Designing a minibinder against ribosomal protein S18-alanine N-acetyltransferase

The target is ribosomal protein S18-alanine N-acetyltransferase from Actinomycetota: MVEPLRRRHLAGIMPIEQASYPKPWSLNVFQSEIEMMRRGDRTYLVARVGTQVIGYAGVMYAGDDAHVTNIAVASGHQRRGVATRLLAELAWSAIRHGSTGLTLEVRVSNAGAQALYRDFGFTEAGRRKNYYENVEDAIVMWCRDILEPTYKARLRELCPEAAE

The starting binder, our first template, has 69 residues: MEEKLRIVLDRVKELLEKGEDPNPEMKKLLKKYGITASEFANQMVKSPEFKKNFLPYLGVAFDVLRYFG

Computed backbone of the complex, before any changes:
Amino acid sequence: MVEPLRRRHLAGIMPIEQASYPKPWSLNVFQSEIEMMRRGDRTYLVARVGTQVIGYAGVMYAGDDAHVTNIAVASGHQRRGVATRLLAELAWSAIRHGSTGLTLEVRVSNAGAQALYRDFGFTEAGRRKNYYENVEDAIVMWCRDILEPTYKARLRELCPEAAE
Amino acid sequence: MEEKLRIVLDRVKELLEKGEDPNPEMKKLLKKYGITASEFANQMVKSPEFKKNFLPYLGVAFDVLRYFG
Repeated sequence: MVEPLRRRHLAGIMPIEQASYPKPWSLNVFQSEIEMMRRGDRTYLVARVGTQVIGYAGVMYAGDDAHVTNIAVASGHQRRGVATRLLAELAWSAIRHGSTGLTLEVRVSNAGAQALYRDFGFTEAGRRKNYYENVEDAIVMWCRDILEPTYKARLRELCPEAAE
Repeated sequence: MEEKLRIVLDRVKELLEKGEDPNPEMKKLLKKYGITASEFANQMVKSPEFKKNFLPYLGVAFDVLRYFG
């Protein structure tokens, strides 16, 4: 149910992207990001039920870190562990890539997502004023030492079905 | 292409050091030089400036994907 993003998934992704972000990525950005994935500079994953895309997420690799670019779940499939599964699979992908840390950005008002990220070992690294629509701050969160055995044990506890 | 990427990176650094919003100038230069949002985001996060002061540079990298692609 979680697999690498392919061009054939984009038709299912675009409605989720448009519903999840006030300034969604264009189709062209997704297409060029697939090429970056072929170059080894990205990982993008899709979650699906049957043929239906229900979520997606990705990271951009830079030096020793993986920077989460997006993570989105279709509105009808939220609160069913899809985001947990996607984030666990991304963390394992970053570990296989040799990354030592993960970063992401989250709205200050999104307490649920922040709680999820804290469960994965993220802590606040900073804030960006008025980042979202020029009115809401973003919290930048960082998860360090992801290659350590204790972090791998945390991932196994959080999502035992994720592929290591 | 490498020289053009360096010109844009140097201009973004200059504007960030001044406390100015680099996005309008960055949009103009990327269009002028035909540099894609994905490629520039890639170069931003790999730059030494990112390592030194990652919060502003991370934001510019994500902005380019969100607003200029």

Every structure and outcome here is a computed prediction, and no binding has been measured.

The first design carries G59->Y and L65->W, both in binder helix 5, which are predicted to hurt binding. In the template, G59 grazes the target's E105 and R128, while L65 rests against the target's W25. The mutant cannot be placed reliably on the target. The large rings may crowd the helix, but we cannot tell which is responsible, and the template stays.

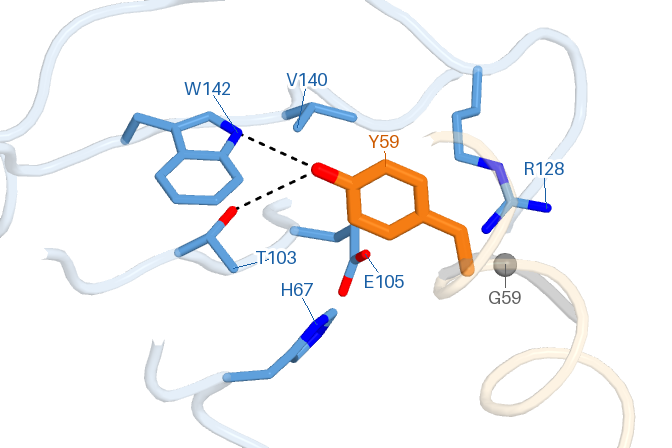
G59->Y near target E105 and R128, with the old side chain gray, the new one orange and target residues blue. The close-ups each come from a single predicted structure, whose polar contacts are dashed; the discussion ignores those that don't recur across predictions.

Introduced together, V45->L, F54->I and R66->K are a predicted setback for binding. V45, in helix 3, originally fits against target M60 and A62. On helix 5, F54 lies against target V140 and W142, and R66 lightly brushes the target loop at K23 to W25. The mutant has no dependable bound arrangement. Each mutation preserves chemical class, so side-chain shape may matter here. None is kept.

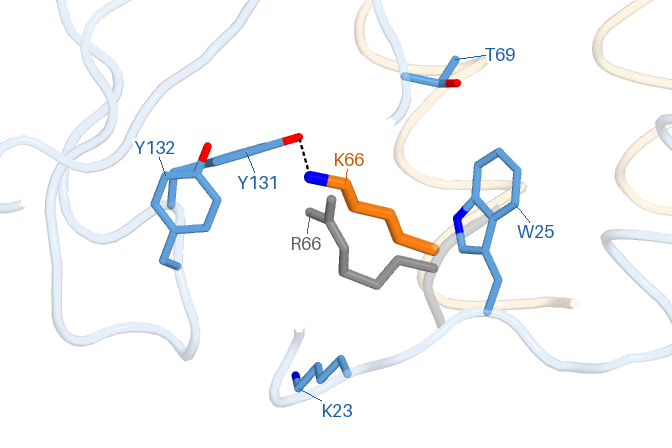
R66->K beside target K23, W25 and T69.

As a result of Q43->F in helix 3 and L55->E in helix 5, predicted affinity is gained. Position 43 has no lasting target contact in either form. E55 gives up leucine's packing on target V140 and just reaches target R128. Binder S38 loses its backbone hydrogen bond with target R42, and binder F50 leaves target H67. Attraction between glutamate and arginine may contribute, but the contacts do not clearly explain the gain. This design becomes the template.

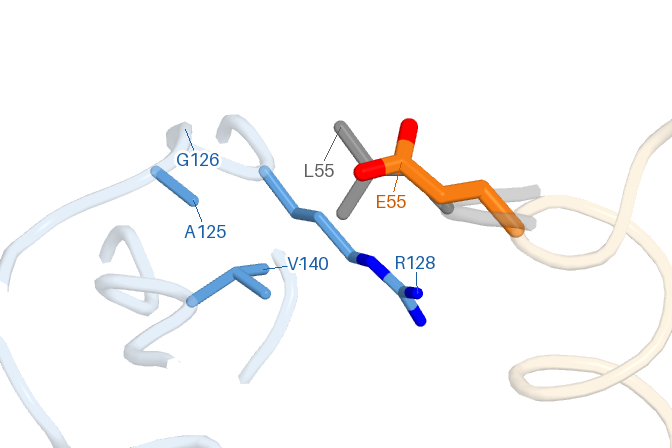
L55->E near target R128 and V140.

What K52->E, F62->S and Y67->F are expected to do to binding is weaken it. Position 52, in helix 4, stays off the target. On helix 5, F62 covers target M60, T69 and E105, whereas the small serine finds no stable partner. F67 keeps the tyrosine's contact with target K23 and adds target E133. Binder R66 gains a salt bridge to target E17, but binder F54 leaves target W142. Packing lost without a local replacement is a plausible cost, and the template is unchanged.

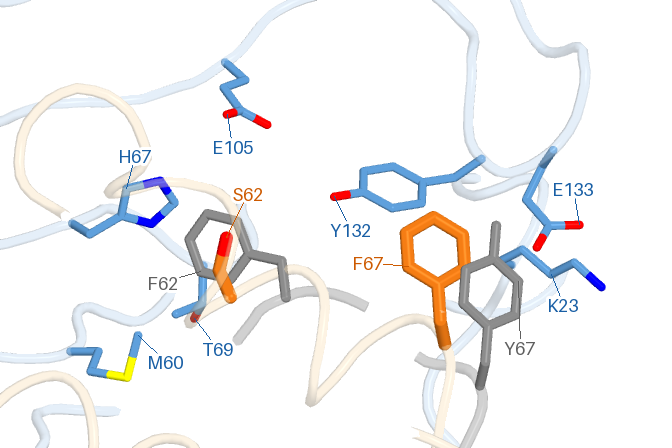
F62->S and Y67->F among target K23, M60, T69, E105 and E133.

For F62->S and Y67->F alone, the predicted binding outlook is negative, so the previous loss does not require K52->E. S62 only skims target Y131, and F67 no longer holds target K23. Binder R66 again pairs with target E17, but binder F54 and L58 come away from target W142 and H67, respectively. We cannot separate the two mutations, and neither is carried forward.

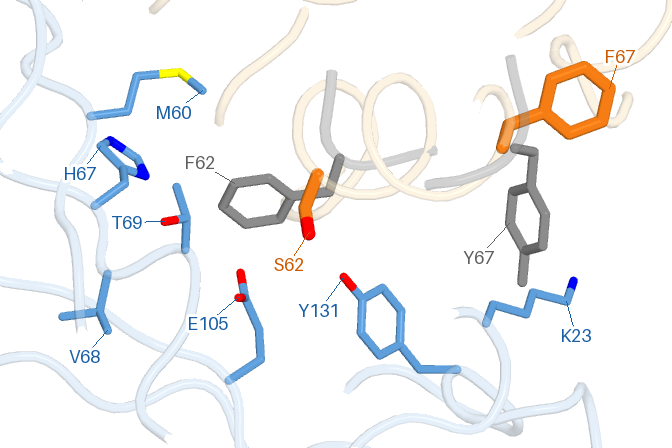
F62->S and Y67->F with target K23, M60, H67 and Y131.

Binding is next modelled for F50->T, L58->Y and R66->F, which hurt it badly. In the template, F50 in helix 4 meets target A62, while L58 and R66 in helix 5 meet target H67 and K23, respectively. No trustworthy complex emerges for the mutant. Lost nonpolar surface at 50, extra bulk at 58 and lost charge at 66 are all possible causes. The template stays.

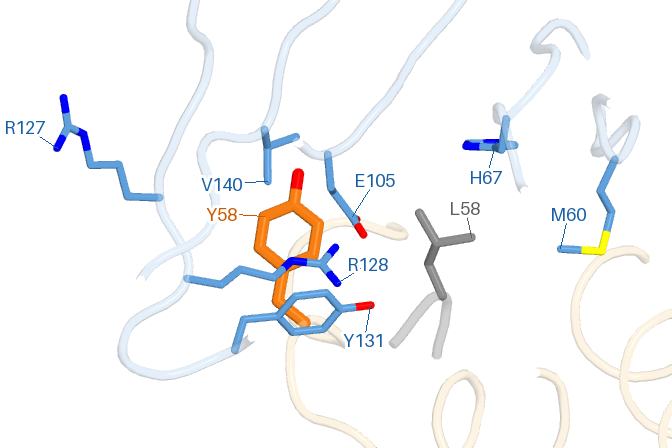
L58->Y, laid onto the earlier design's pose, near target M60, H67 and E105.

Introduced into the template, M44->V, F62->T and Y67->N are a predicted improvement for binding. Position 44, in helix 3, has no steady target partner before or after. T62 trades the ring's broad packing for contact with target H67 and a hydrogen bond to target Y131. N67 hydrogen bonds to target K23, against which the tyrosine simply rested. A small residue at 62 thus seems acceptable when its hydroxyl finds a partner. All three mutations enter the template.

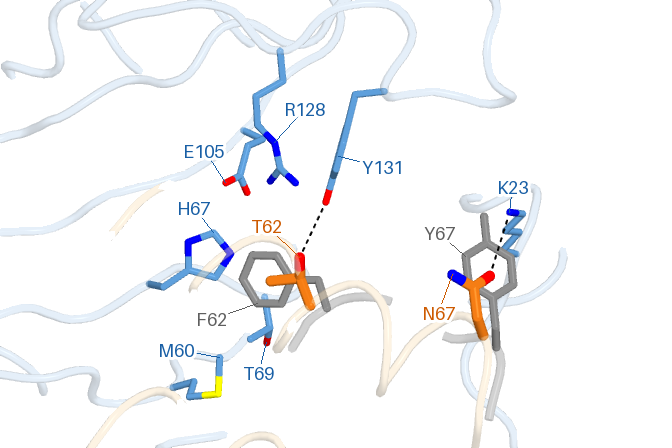
F62->T and Y67->N beside target K23, H67 and Y131.

With V45->F and L58->Y, a great deal of predicted affinity is lost. F45 retains target M60 and A62 and reaches target H67, while Y58 retains H67 and reaches target E105. However, binder N42 separates from target M36, and binder F50 from target A62. The larger rings may make their own contacts at their neighbours' expense. Both are discarded.

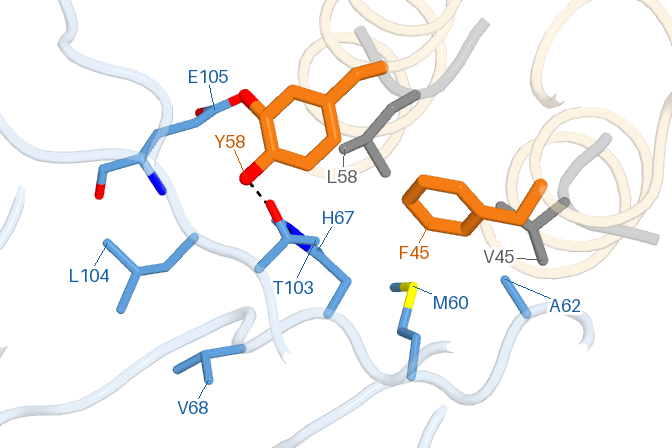
L58->Y and V45->F among target M60, A62, H67 and E105.

What V45->M, D63->M and R66->F do to modelled binding is weaken it sharply. By now, R66 is deeply engaged with the target: it forms a salt bridge with E17, lies against Y21, K23 and W25, and hydrogen bonds to the backbone of K23 and T69. Phenylalanine cannot supply those polar interactions. The design also lengthens position 45 and removes the charge of D63, which grazes target Y131 from helix 5. Its placement is uncertain, and the template stands.

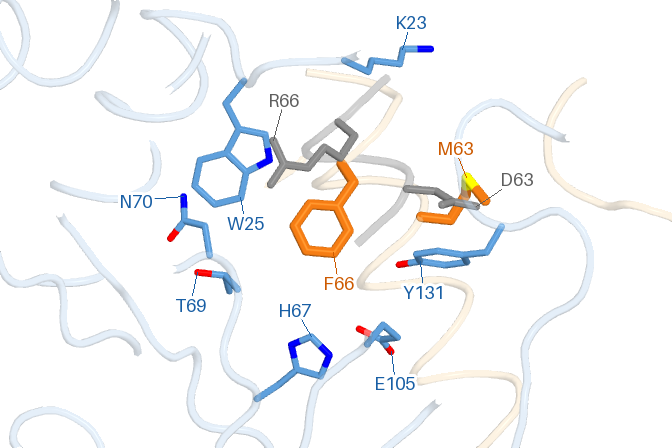
R66->F and D63->M near target K23, W25, T69 and Y131.

For A41->G, D63->E and R66->V, the computed binding outlook is strongly negative. Template A41, in helix 3, lightly touches target R42 and M60, and glycine there may loosen the helix. E63 preserves the charge near target Y131, but valine has neither the reach nor the charge that R66 offers target E17. With no reliable mutant complex, these explanations remain inferences. Nothing is kept.

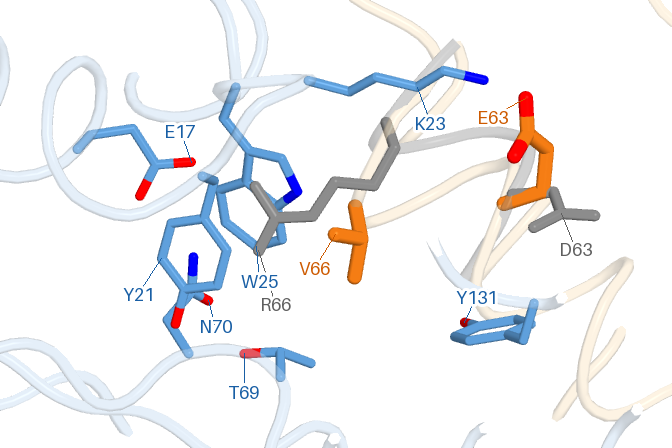
R66->V and D63->E, laid onto the earlier design's pose, with target E17, Y21, W25 and Y131.

Binding is evaluated for S38->D and K46->R in helix 3, which are predicted to hurt it severely. S38 hydrogen bonds to target S32 and E33 and nestles against target M36, while K46 forms a salt bridge with target D41. The mutant finds no convincing position. Arginine could preserve the salt bridge, so repulsion between D38 and target E33 is the likelier culprit, though it is not tested alone. The template remains.

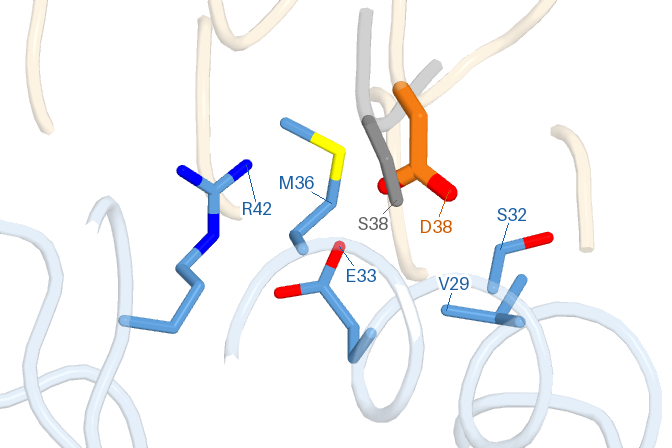
S38->D beside target S32, E33 and M36.

Introduced together, N42->T, E55->L and G59->M are roughly neutral for predicted binding. In helix 3, T42 keeps asparagine's packing on target D41 and hydrogen bond to target R42, but loses the bond to D41 and the contact with target M36. L55 now lies against target R128 and V140, and M59 against target R128 and Y131, while binder T62 leaves target H67. Gains and losses may cancel, and we keep the existing template.

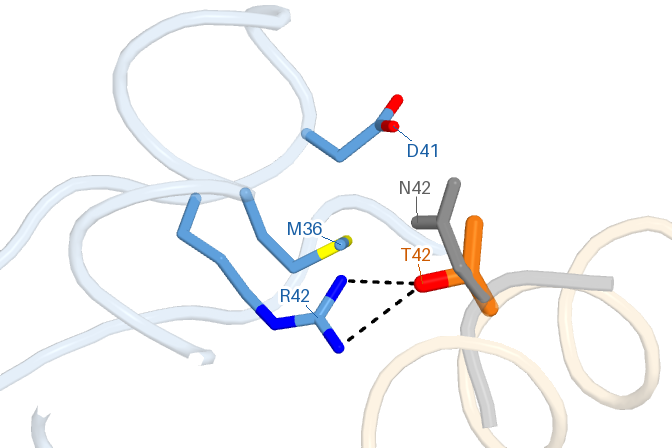
N42->T with target M36, D41 and R42.

As a result of N42->L and F54->M, expected affinity falls steeply. M54 touches target W142, as the phenylalanine does. L42 still rests on target D41, but leaves target M36 and cannot make the side-chain hydrogen bonds to target D41 and R42. Since the threonine design retains the bond to R42 and holds its ground, a polar group at 42 probably matters. Neither mutation is adopted.

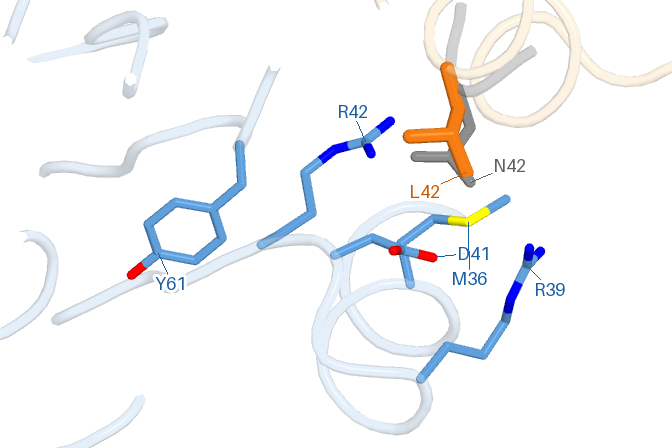
N42->L near target M36, D41 and R42.

What V8->T, F54->K and T62->S are predicted to do to binding is strengthen it. Position 8, in helix 1, makes no persistent target contact. K54 exchanges packing on target W142 for a salt bridge to target D65. S62 keeps threonine's contacts and adds a hydrogen bond to target E105 and a backbone hydrogen bond with target Y131. Nearby, binder D63 settles against Y131 and binder L65 gains a backbone hydrogen bond with target W25, although binder S38 loses its bond to target S32. Serine is well partnered here, unlike in the earlier S62 designs, suggesting that its value depends on the surrounding sequence. This becomes the template.

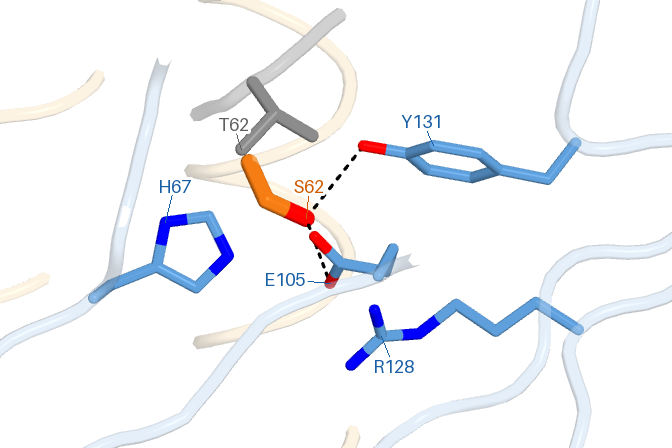
T62->S among target H67, E105, R128 and Y131.

For D21->K, K54->F and N67->Y, the predicted binding outlook is very poor. K21, in a binder loop, gains a hydrogen bond to target N134. But F54 loses the salt bridge to target D65 without recovering its old packing, and Y67 merely brushes target K23, giving up the bond that N67 now makes to the backbone of target Y131. The binder shifts, and its S62 leaves target H67 and E105. Residues that served earlier templates may no longer fit this one, which we retain.

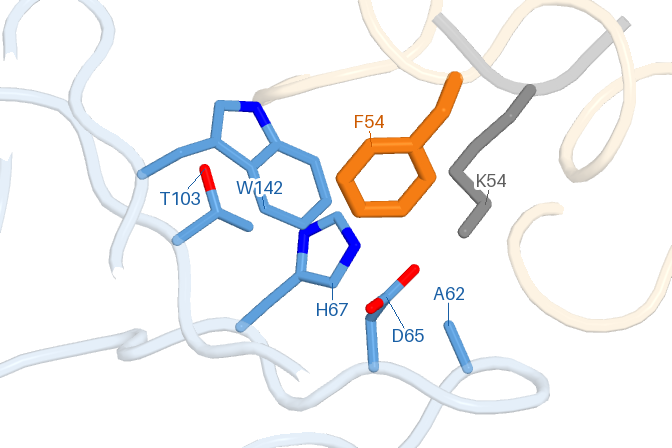
K54->F near target D65 and W142.

Binding is computed for I7->E, G59->A and N67->F, which neither help nor hurt it appreciably. Position 7, in helix 1, stays clear of the target, and A59 grazes target R128 just as glycine does. F67 replaces the hydrogen bond to target Y131 with packing on that residue and a backbone hydrogen bond with target K23. Binder D63 also gains a salt bridge to target R128. The exchange appears even, and the template stays.

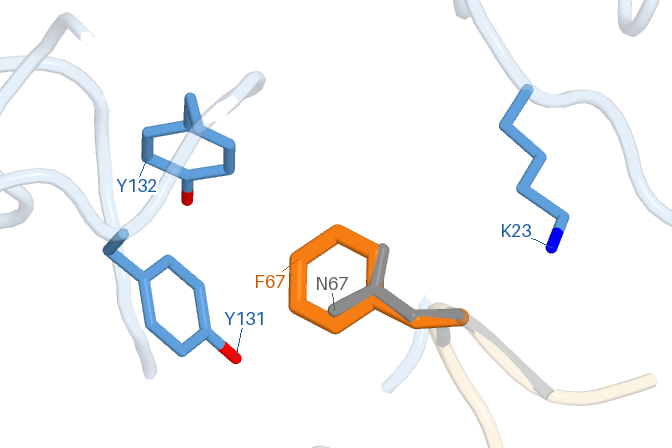
N67->F beside target K23, Y131 and Y132.

The best design overall carries V8->T, Q43->F, M44->V, F54->K, L55->E, F62->S and Y67->N. Its interface is modelled with confidence, and it is predicted to bind far better than the starting binder.

Its sequence is: MEEKLRITLDRVKELLEKGEDPNPEMKKLLKKYGITASEFANFVVKSPEFKKNKEPYLGVASDVLRNFG

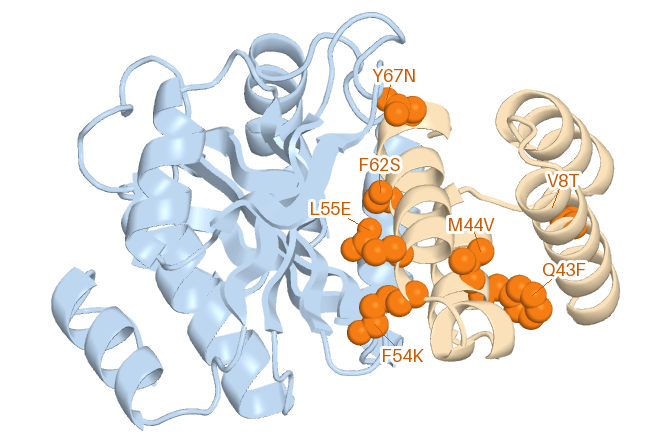
The whole final complex, with the target pale blue, the binder pale orange and side chains that differ from the start as orange spheres.

Against this target, the predictions favor an interface carried mainly by binder helices 3 and 5, though grouped mutations make each single-position preference an inference. On helix 3, they favor a small hydroxyl at 38 for target E33, a hydrogen-bonding side chain at 42 for target D41 and R42, compact valine at 45 for target M60 and A62, and a positive charge at 46 for target D41. Binder F50, L58 and L65 supply nonpolar packing against target A62, H67 and W25, respectively.

On helix 5, they favor complementary charges: K54 for target D65, E55 for target R128 and especially R66 for target E17 and the nearby loop. Position 62 suits serine or threonine provided it can hydrogen bond to target Y131 or E105. Asparagine suits 67, although phenylalanine there appears tolerable, as do leucine at 55 and alanine or methionine at 59. The predictions disfavor designs that replace R66, enlarge V45, put tyrosine at 58 or 59 or tryptophan at 65, make 42 nonpolar, or place an acid at 38.